# Substitutions in a minibinder against a MoaD family protein

The target is a MoaD family protein from Thermotogaceae.

Target sequence: MKIRFGNMVDNLVGIKEIEVCGRSLDEIFKNLSSSLKKNVNLLIDEKRESVYLVVENDGKFLKNWVIALHNGVNLLDIDRDALQDGELVIFVPVSGG

Starting binder: SPKEIRIYKIKQGGKWYAIILLFDGEYGILFGFMFEIPEKHSDKIVELLRKFAAENKDKLMKLQRDPKNTEIIYNILNEKVQILKKLVEAQ

Modelled complex:
């Protein structure tokens, strides 16, 4: 899985792009966190239909509402336990919403 | 990666959005813009946004190289989105 970070998320995680192995969201973010030596996770709130990027910084967790797209499809709309290889794009949107 | 504009329709947080991604692989730039759109006629809004982005790609990519222009880009895209929302409502 190629992971791309945009809109200040790259500053939070410390990299713009990284290739990691994984067939599930949990496996990908475990391997990502190991590679970065930094705790980085996604928090999925199914009830609110929301995705948050959670990054550890100085013993605190910073939680950011994000858009996450897997191969151009909203991460909320796919089977996150059986991900195809491809691209995961994660960003804090510039919005009027 | 080459310079690219990708446009998607998504539902998140109980609302429908047009997502506009600006990529510049040469400079490692990725900016994502999000605009609330109505579900009705949303496919037409996205179609017309893709056409607008193709016609204005060079302008938008040139602006993107200076992060101080993020608000300018937002205003360009927002103005077009609002025009398209009004256009489709008249149908």
């Amino acid at each position: 899985m190629k992971i791309r970070f945009g809109n200040m998320v790259d500053n939070l995680v410390g990299i713009k792009e990284i290739e990691v192995c994984g067939r599930s969201l949990d496996e990908i973010f475990k391997n990502l966190s190991s590679s970065l030596k930094k705790n980085v996770n996604l928090l999925i709130d199914e009830k609110r239909e929301s995705v948050y990027l959670v990054v550890e910084n100085d013993g605190k967790f910073l939680k950011n509402w994000v858009i996450a797209l897997h191969n151009g499809v909203n991460l909320l709309d796919i089977d996150r336990d059986a991900l195809q290889d491809g691209e995961l794009v994660i960003f804090v949107p510039v919005s009027g919403g | 990666s080459p310079k690219e504009i990708r446009i998607y329709k998504i539902k998140q947080g109980g609302k429908w959005y047009a997502i506009i991604l600006l990529f510049d692989g040469e400079y490692g730039i990725l900016f994502g813009f999000m605009f609330e759109i109505p579900e009705k006629h949303s496919d037409k809004i996205v179609e017309l946004l893709r056409k607008f982005a193709a016609e204005n790609k060079d302008k938008l990519m040139k602006l993107q190289r200076d992060p101080k222009n993020t608000e300018i880009i937002y205003n360009i895209l927002n103005e077009k989105v609002q025009i398209l929302k009004k256009l489709v409502e008249a149908q």

All structures and outcomes described here are computed predictions, not measurements.

## Step 1: F31V

F31, on the binder's third strand, rests against target N7. Compared with the starting design, F31V produces tighter predicted binding and becomes the working design. The valine only grazes target N7 and V94, so contacts do not explain the gain; shedding a bulky ring may help the strand settle.

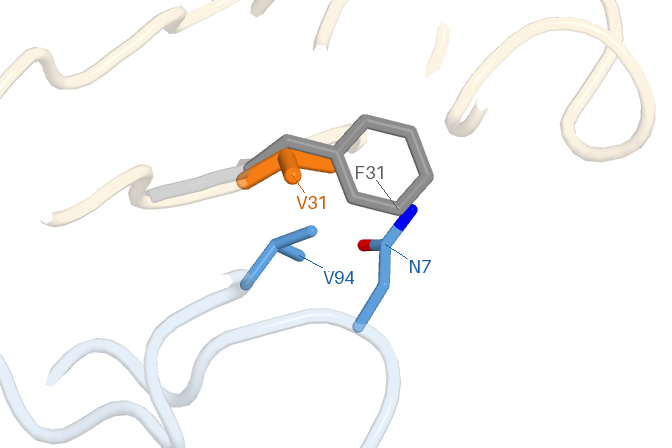
F31V beside target N7 and V94, with the old side chain gray, the new one orange and target residues blue. Dashes in these pictures mark polar contacts in a single prediction; the discussion ignores those that don't recur across predictions.

## Step 2: G25K and Y74K

Binder G25 is a loop residue with no stable target contact. Y74, on the binder's second helix, lies against target S95 and G96 and hydrogen-bonds to the G96 backbone. After G25K and Y74K, the binder is predicted to bind tighter, and both are carried forward.

K25 finds no lasting partner, while K74 lies along target V94, S95 and G96. Binder M34 trades its contact with target S95 for a backbone hydrogen bond to G96, which binder F35 now touches too. The flexible K74 may suit this tail better than a ring, though the two substitutions are not tested separately.

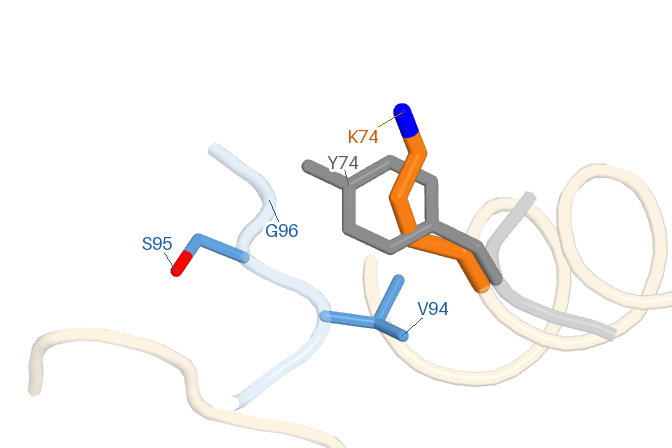
Y74K with target V94, S95 and G96.

## Step 3: I10M and Q12Y

On the binder's first strand, I10 contacts target I67 and N74, while Q12 sits against target W65 and L76 and hydrogen-bonds to the V66 backbone. If given I10M and Q12Y, the binder is expected to bind less strongly, so neither is kept.

M10 touches target L69 and N74, and Y12 covers W65, I67, N74 and L76. However, binder K11 loses its backbone hydrogen bond to target N74, and G13 its backbone pairing with target E49, suggesting that the new side chains disturb the strand.

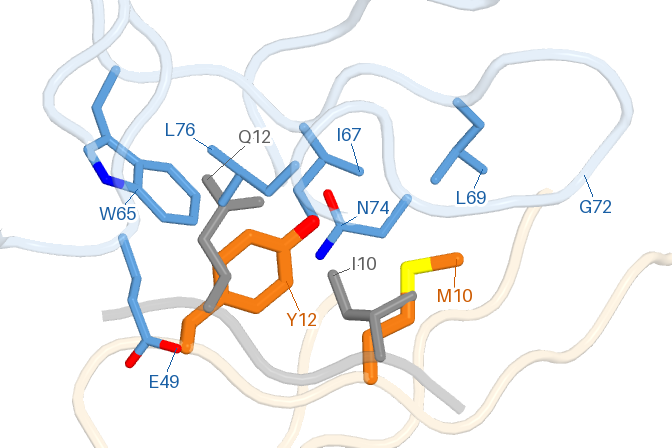
Q12Y and I10M among target W65, I67, L69, N74 and L76.

## Step 4: L30T and K74Q

Binder L30, on the third strand, contacts target G6, V89 and F91 and pairs with the N7 backbone; K74 lines the target's tail. Against the working design, L30T with K74Q produces much looser predicted binding and is dropped.

T30 retains only target G6 and N7, and Q74 only V94. Thinner packing at both sites probably matters, but their shares cannot be separated.

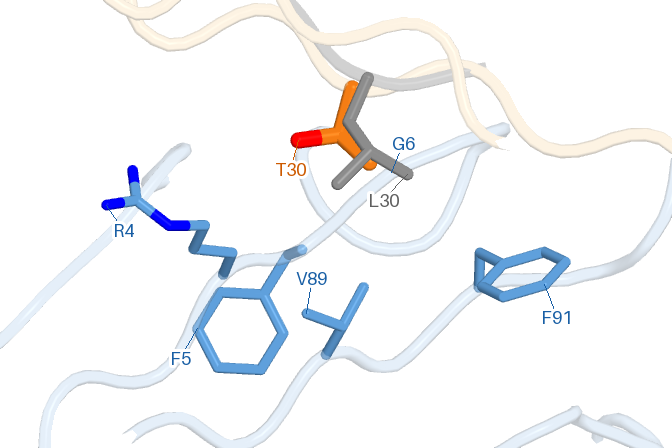
L30T with target R4, F5, G6, V89 and F91.

## Step 5: Q82E

Q82, on the binder's second helix, just brushes target G97. After Q82E, the binder is expected to bind about as before, and the working design stands. The glutamate holds no stable contact, consistent with a peripheral position.

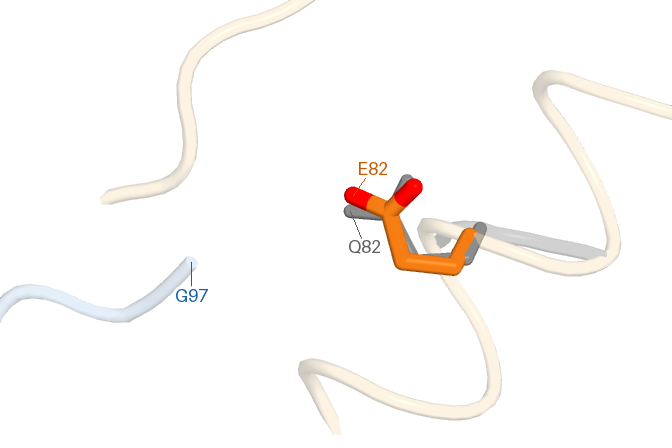
Q82E with target G97.

## Step 6: R6L and Q12Y

R6, on the binder's first strand, forms a salt bridge with target E87, and Q12 engages target W65, V66 and L76. With R6L and Q12Y, the binder is predicted to bind less strongly, and the pair is set aside.

L6 has no steady partner. Y12 keeps the W65 and L76 packing and hydrogen-bonds to target E49, S50 and W65, but binder G13 and G14 lose their bonds to E49. The missing salt bridge could contribute, as could the tyrosine, since both Q12Y variants disturb this loop.

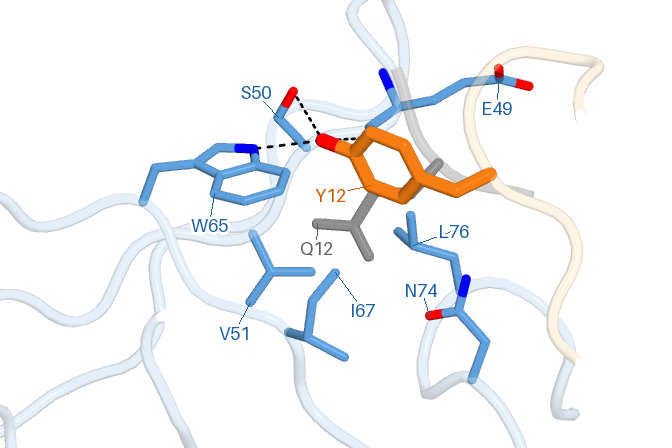
Q12Y with target E49, S50, W65 and L76.

## Step 7: V31E and A90S

In the working design V31 leans on target N7, while A90, on the second helix, has no stable contact. V31E with A90S produces roughly equivalent predicted binding and is not adopted.

E31 only skims target N7, and S90 stays out of the interface. Binder L30 loses several contacts as I29 picks up target F5 and G6, which may compensate.

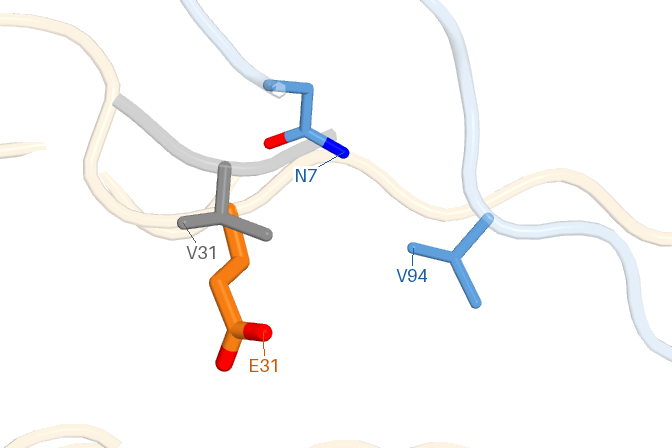
V31E with target N7 and V94.

## Step 8: G14D and V31L

The backbone of binder loop residue G14 hydrogen-bonds to target E49, and V31 touches target N7. After G14D and V31L, the binder is predicted to bind far more loosely, so both are discarded.

D14 loses the E49 bond and L31 scarcely reaches N7. Binder Q12 and G13 also lose their bonds to the target backbone. The loop may need a conformation that glycine adopts most easily, although V31L could share the cost.

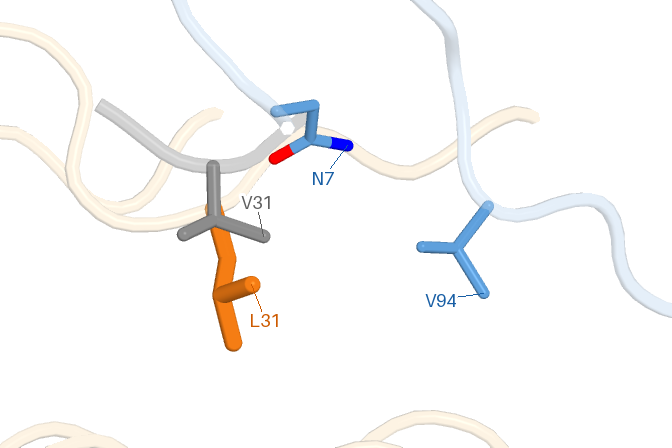
V31L with target N7 and V94.

## Step 9: G13K and L30F

Binder G13 pairs with the backbone of target E49, and L30 contacts target G6, N7, V89 and F91. If it takes G13K and L30F, the binder is expected to bind about as strongly, and the working design is unchanged.

K13 lies against target E49 and bonds to it through its backbone, while F30 adds target R4 and F5. Binder Q12, however, leaves target W65, V66 and L76 for the E49 backbone, so gains and losses may cancel.

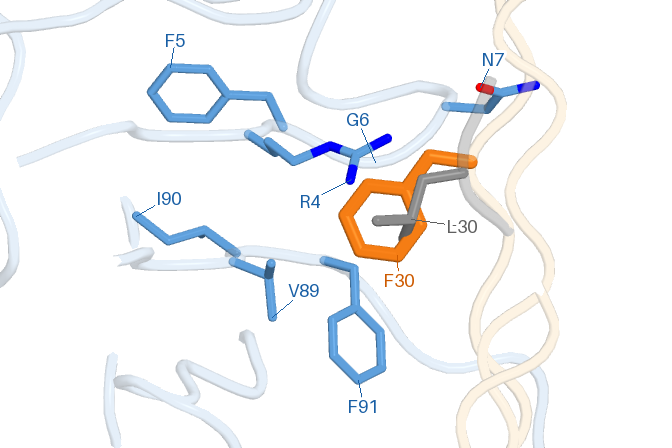
L30F with target R4, F5, G6, N7, V89 and F91.

## Step 10: I19L and Q82M

I19, on the binder's second strand, rests on target F91, and Q82 grazes target G97. Relative to the working design, I19L with Q82M produces looser predicted binding and is not kept.

L19 reaches target I67, L69 and F91, while M82 makes no lasting contact. The contacts do not account for the loss; perhaps β-branched isoleucine supports the strand better, but neither substitution is isolated.

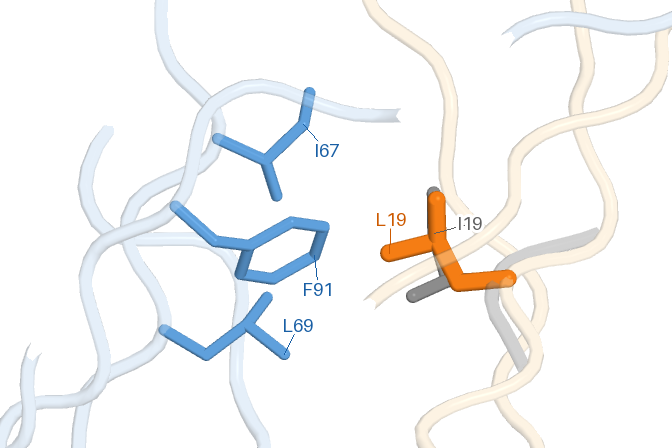
I19L with target I67, L69 and F91.

## Step 11: V31Q and K74N

Binder V31 meets target N7, and K74 spans target V94 to G96. After V31Q and K74N, the binder is expected to bind more loosely, and the pair is dropped.

Q31 hardly touches N7, the new asparagine reaches only V94, and binder L30 loses target G6, N7 and V89. As with K74Q, a shorter side chain may leave the tail uncovered, though again a second substitution clouds the comparison.

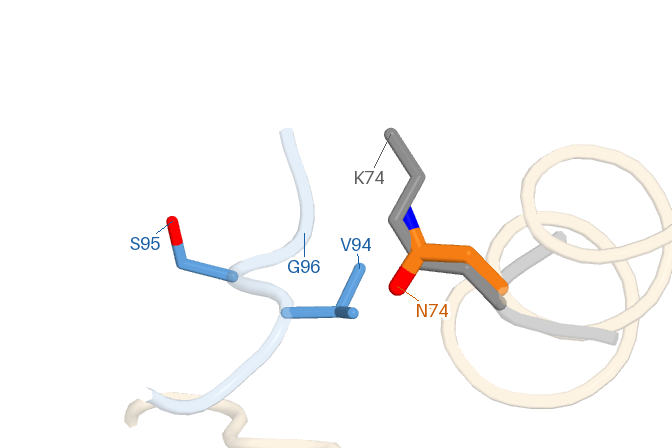
K74N with target V94, S95 and G96.

## Step 12: G13K

Binder G13, the backbone partner of target E49, now changes alone. With G13K, the binder is predicted to bind about as strongly, so glycine stays.

K13 contacts target E49 and hydrogen-bonds to the R48 backbone, while binder Q12 again abandons target W65, V66 and L76. G13K is thus enough to cause that rearrangement, and L30F appears to add little in step 9.

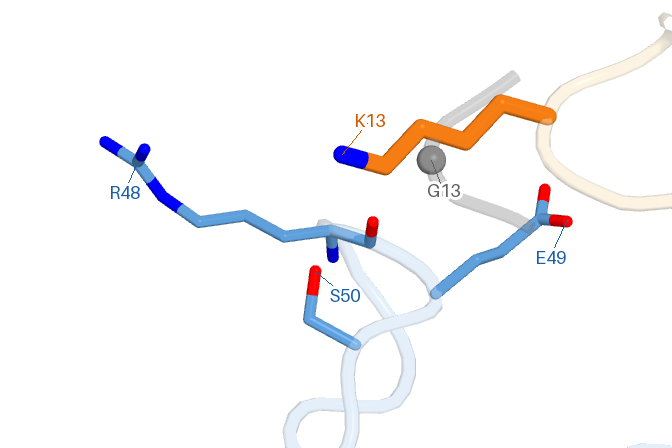
G13K with target R48, E49 and S50.

## Step 13: K74R

Binder K74 runs along target V94, S95 and G96. Compared with the working design, K74R produces essentially equivalent predicted binding, and lysine is retained. Arginine covers the same three residues, supporting the idea that a long, flexible, positive side chain suits this site.

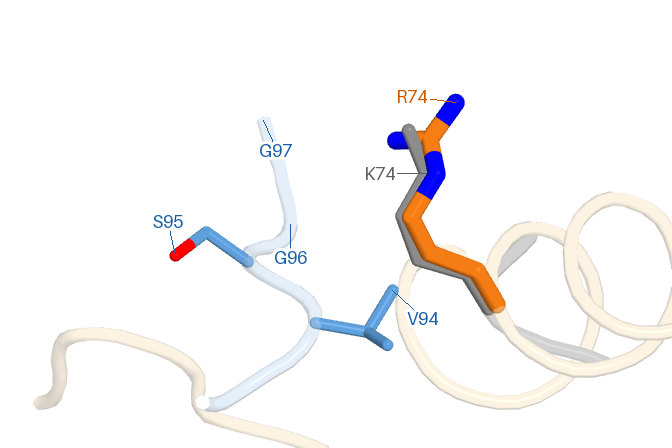
K74R with target V94, S95, G96 and G97.

## Step 14: F33I

F33, on the binder's third strand, presses against target V94. After F33I, the binder is expected to bind much as before, and F33 remains. Isoleucine makes only glancing contact with V94, so the ring's packing seems dispensable.

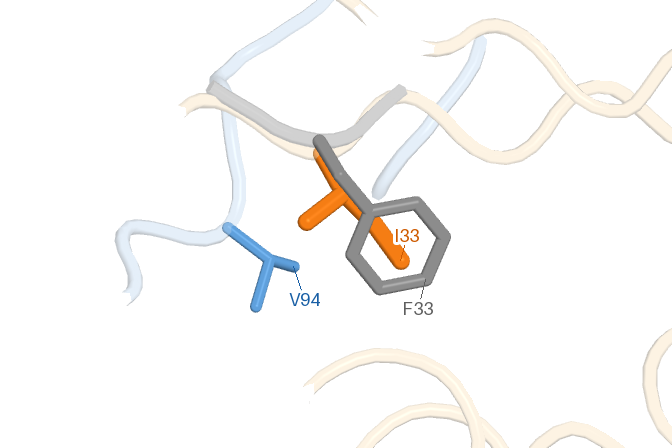
F33I with target V94.

## Step 15: F23D and G28E

F23, on the binder's second strand, lies against target R4, and G28, on the third, just reaches target K16. Given F23D and G28E, the binder is predicted to bind more strongly, and this becomes the working design.

D23 forms a salt bridge with R4, and E28 rests against K16. Placing acids beside two basic target residues plausibly outweighs binder L30 moving off target V89 and F91 toward R4. The credit belongs to the pair.

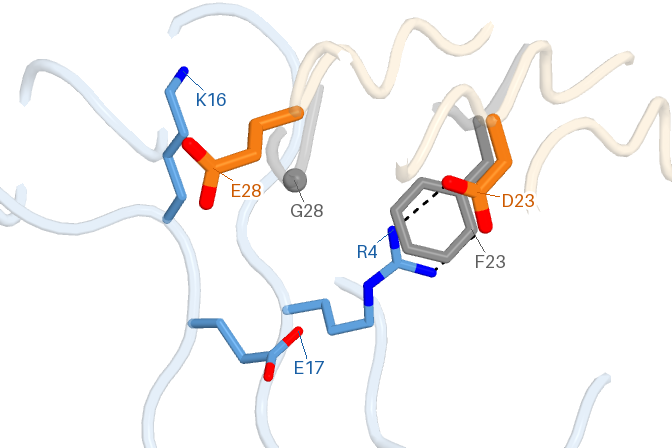
F23D and G28E with target R4, K16 and E17.

## Step 16: F35Y

F35, on the binder's third strand, covers target G96. Against the new working design, F35Y produces about the same predicted binding and is not taken up. Tyrosine keeps that contact, and binder M34 loses its backbone bond to G96; the added hydroxyl appears to offer no net benefit.

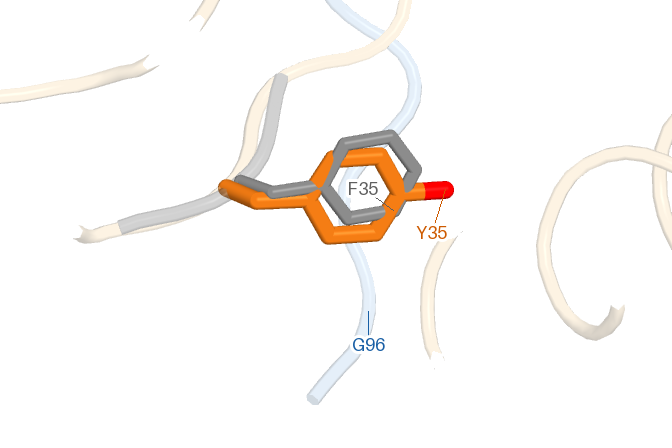
F35Y with target G96.

## Step 17: G14Y

Binder G14 still bonds through its backbone to target E49. After G14Y, the binder is predicted to bind far more loosely, so glycine is kept.

The variant cannot be placed reliably on the target, leaving no new contacts to interpret. This single substitution does strengthen the inference from G14D that the loop needs glycine's small size or backbone freedom.

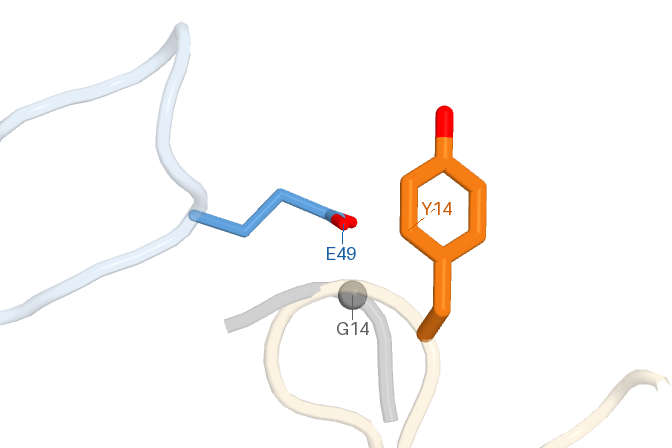
G14Y laid onto the earlier design's pose, with target E49.

## Step 18: L30A and F35H

Binder L30 now touches target R4 and G6 and pairs with the N7 backbone, while F35 covers target G96. If edited by L30A and F35H, the binder is expected to bind much less strongly, and neither is carried forward.

Neither new residue holds a contact, and the binder shifts on the target, with Q12 losing target V66 and L76 and G13 its pairing with E49. Removing hydrophobic support at both ends of the third strand may unseat it.

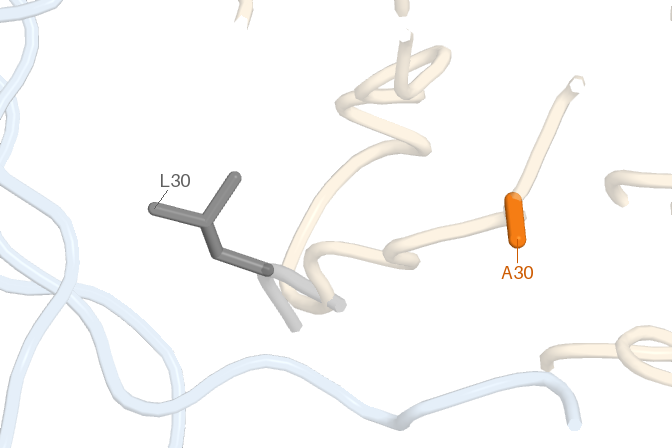
L30A with the old binder laid onto the new pose and no target residue near enough to draw.

## Step 19: T70I

T70, on the binder's second helix, contacts target V94. Compared with the working design, T70I produces nearly equivalent predicted binding, so threonine stays. Isoleucine touches the same valine, suggesting that either β-branched side chain serves.

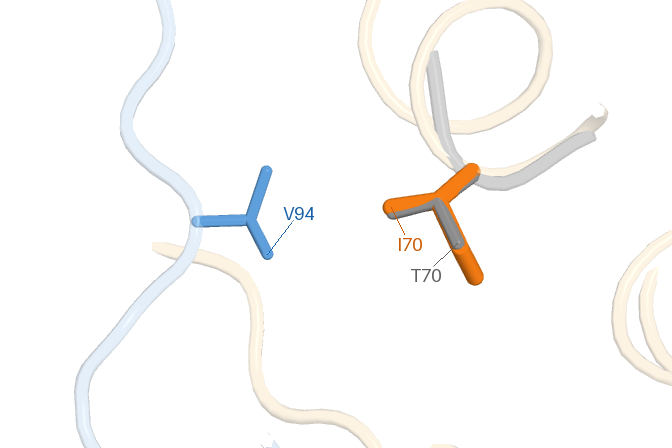
T70I with target V94.

## The final design: G25K, F23D, G28E, F31V and Y74K

The best-ranked variant combines the substitutions of steps 1, 2 and 15. It is predicted to bind far more tightly than the starting design, and its interface is modelled with confidence.

Final binder: SPKEIRIYKIKQGGKWYAIILLDDKEYEILVGFMFEIPEKHSDKIVELLRKFAAENKDKLMKLQRDPKNTEIIKNILNEKVQILKKLVEAQ

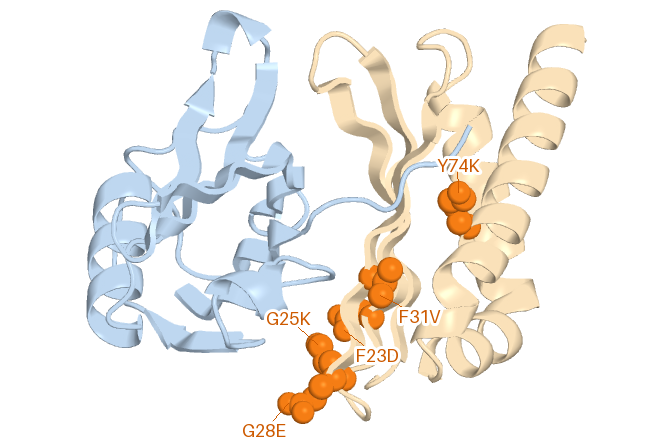
The whole final complex, with the target pale blue, the binder pale orange and side chains that differ from the start as orange spheres.

## What this target wants from a binder

The predictions favor a third strand that makes backbone hydrogen bonds from binder L30 to target N7, and from binder G32 and M34 to the target's tail at V94 and G96. They prefer a large hydrophobic side chain at binder position 30, valine over phenylalanine at 31, and phenylalanine or tyrosine at 35. Lysine or arginine at binder position 74 covers the tail, while 33 and 70 accept isoleucine without gain.

Elsewhere, the favored arrangement puts binder Y8, I10, I19 and L21 over the hydrophobic surface of target I67, L69 and F91, with binder Q12 against target W65 and L76. Glycine at binder position 14 appears important for holding the loop against target E49, whereas 13 tolerates lysine. Complementary charges complete the interface: binder D23 and E28 face target R4 and K16, and binder R6 faces target E87.

The clearest thing to avoid, on these predictions, is a side chain at binder position 14. Small residues at 30, shorter amides at 74 and tyrosine at 12 are also disfavored, though that evidence comes only from paired substitutions. Extra contacts alone, as with L30F or I19L, are no promise of tighter predicted binding.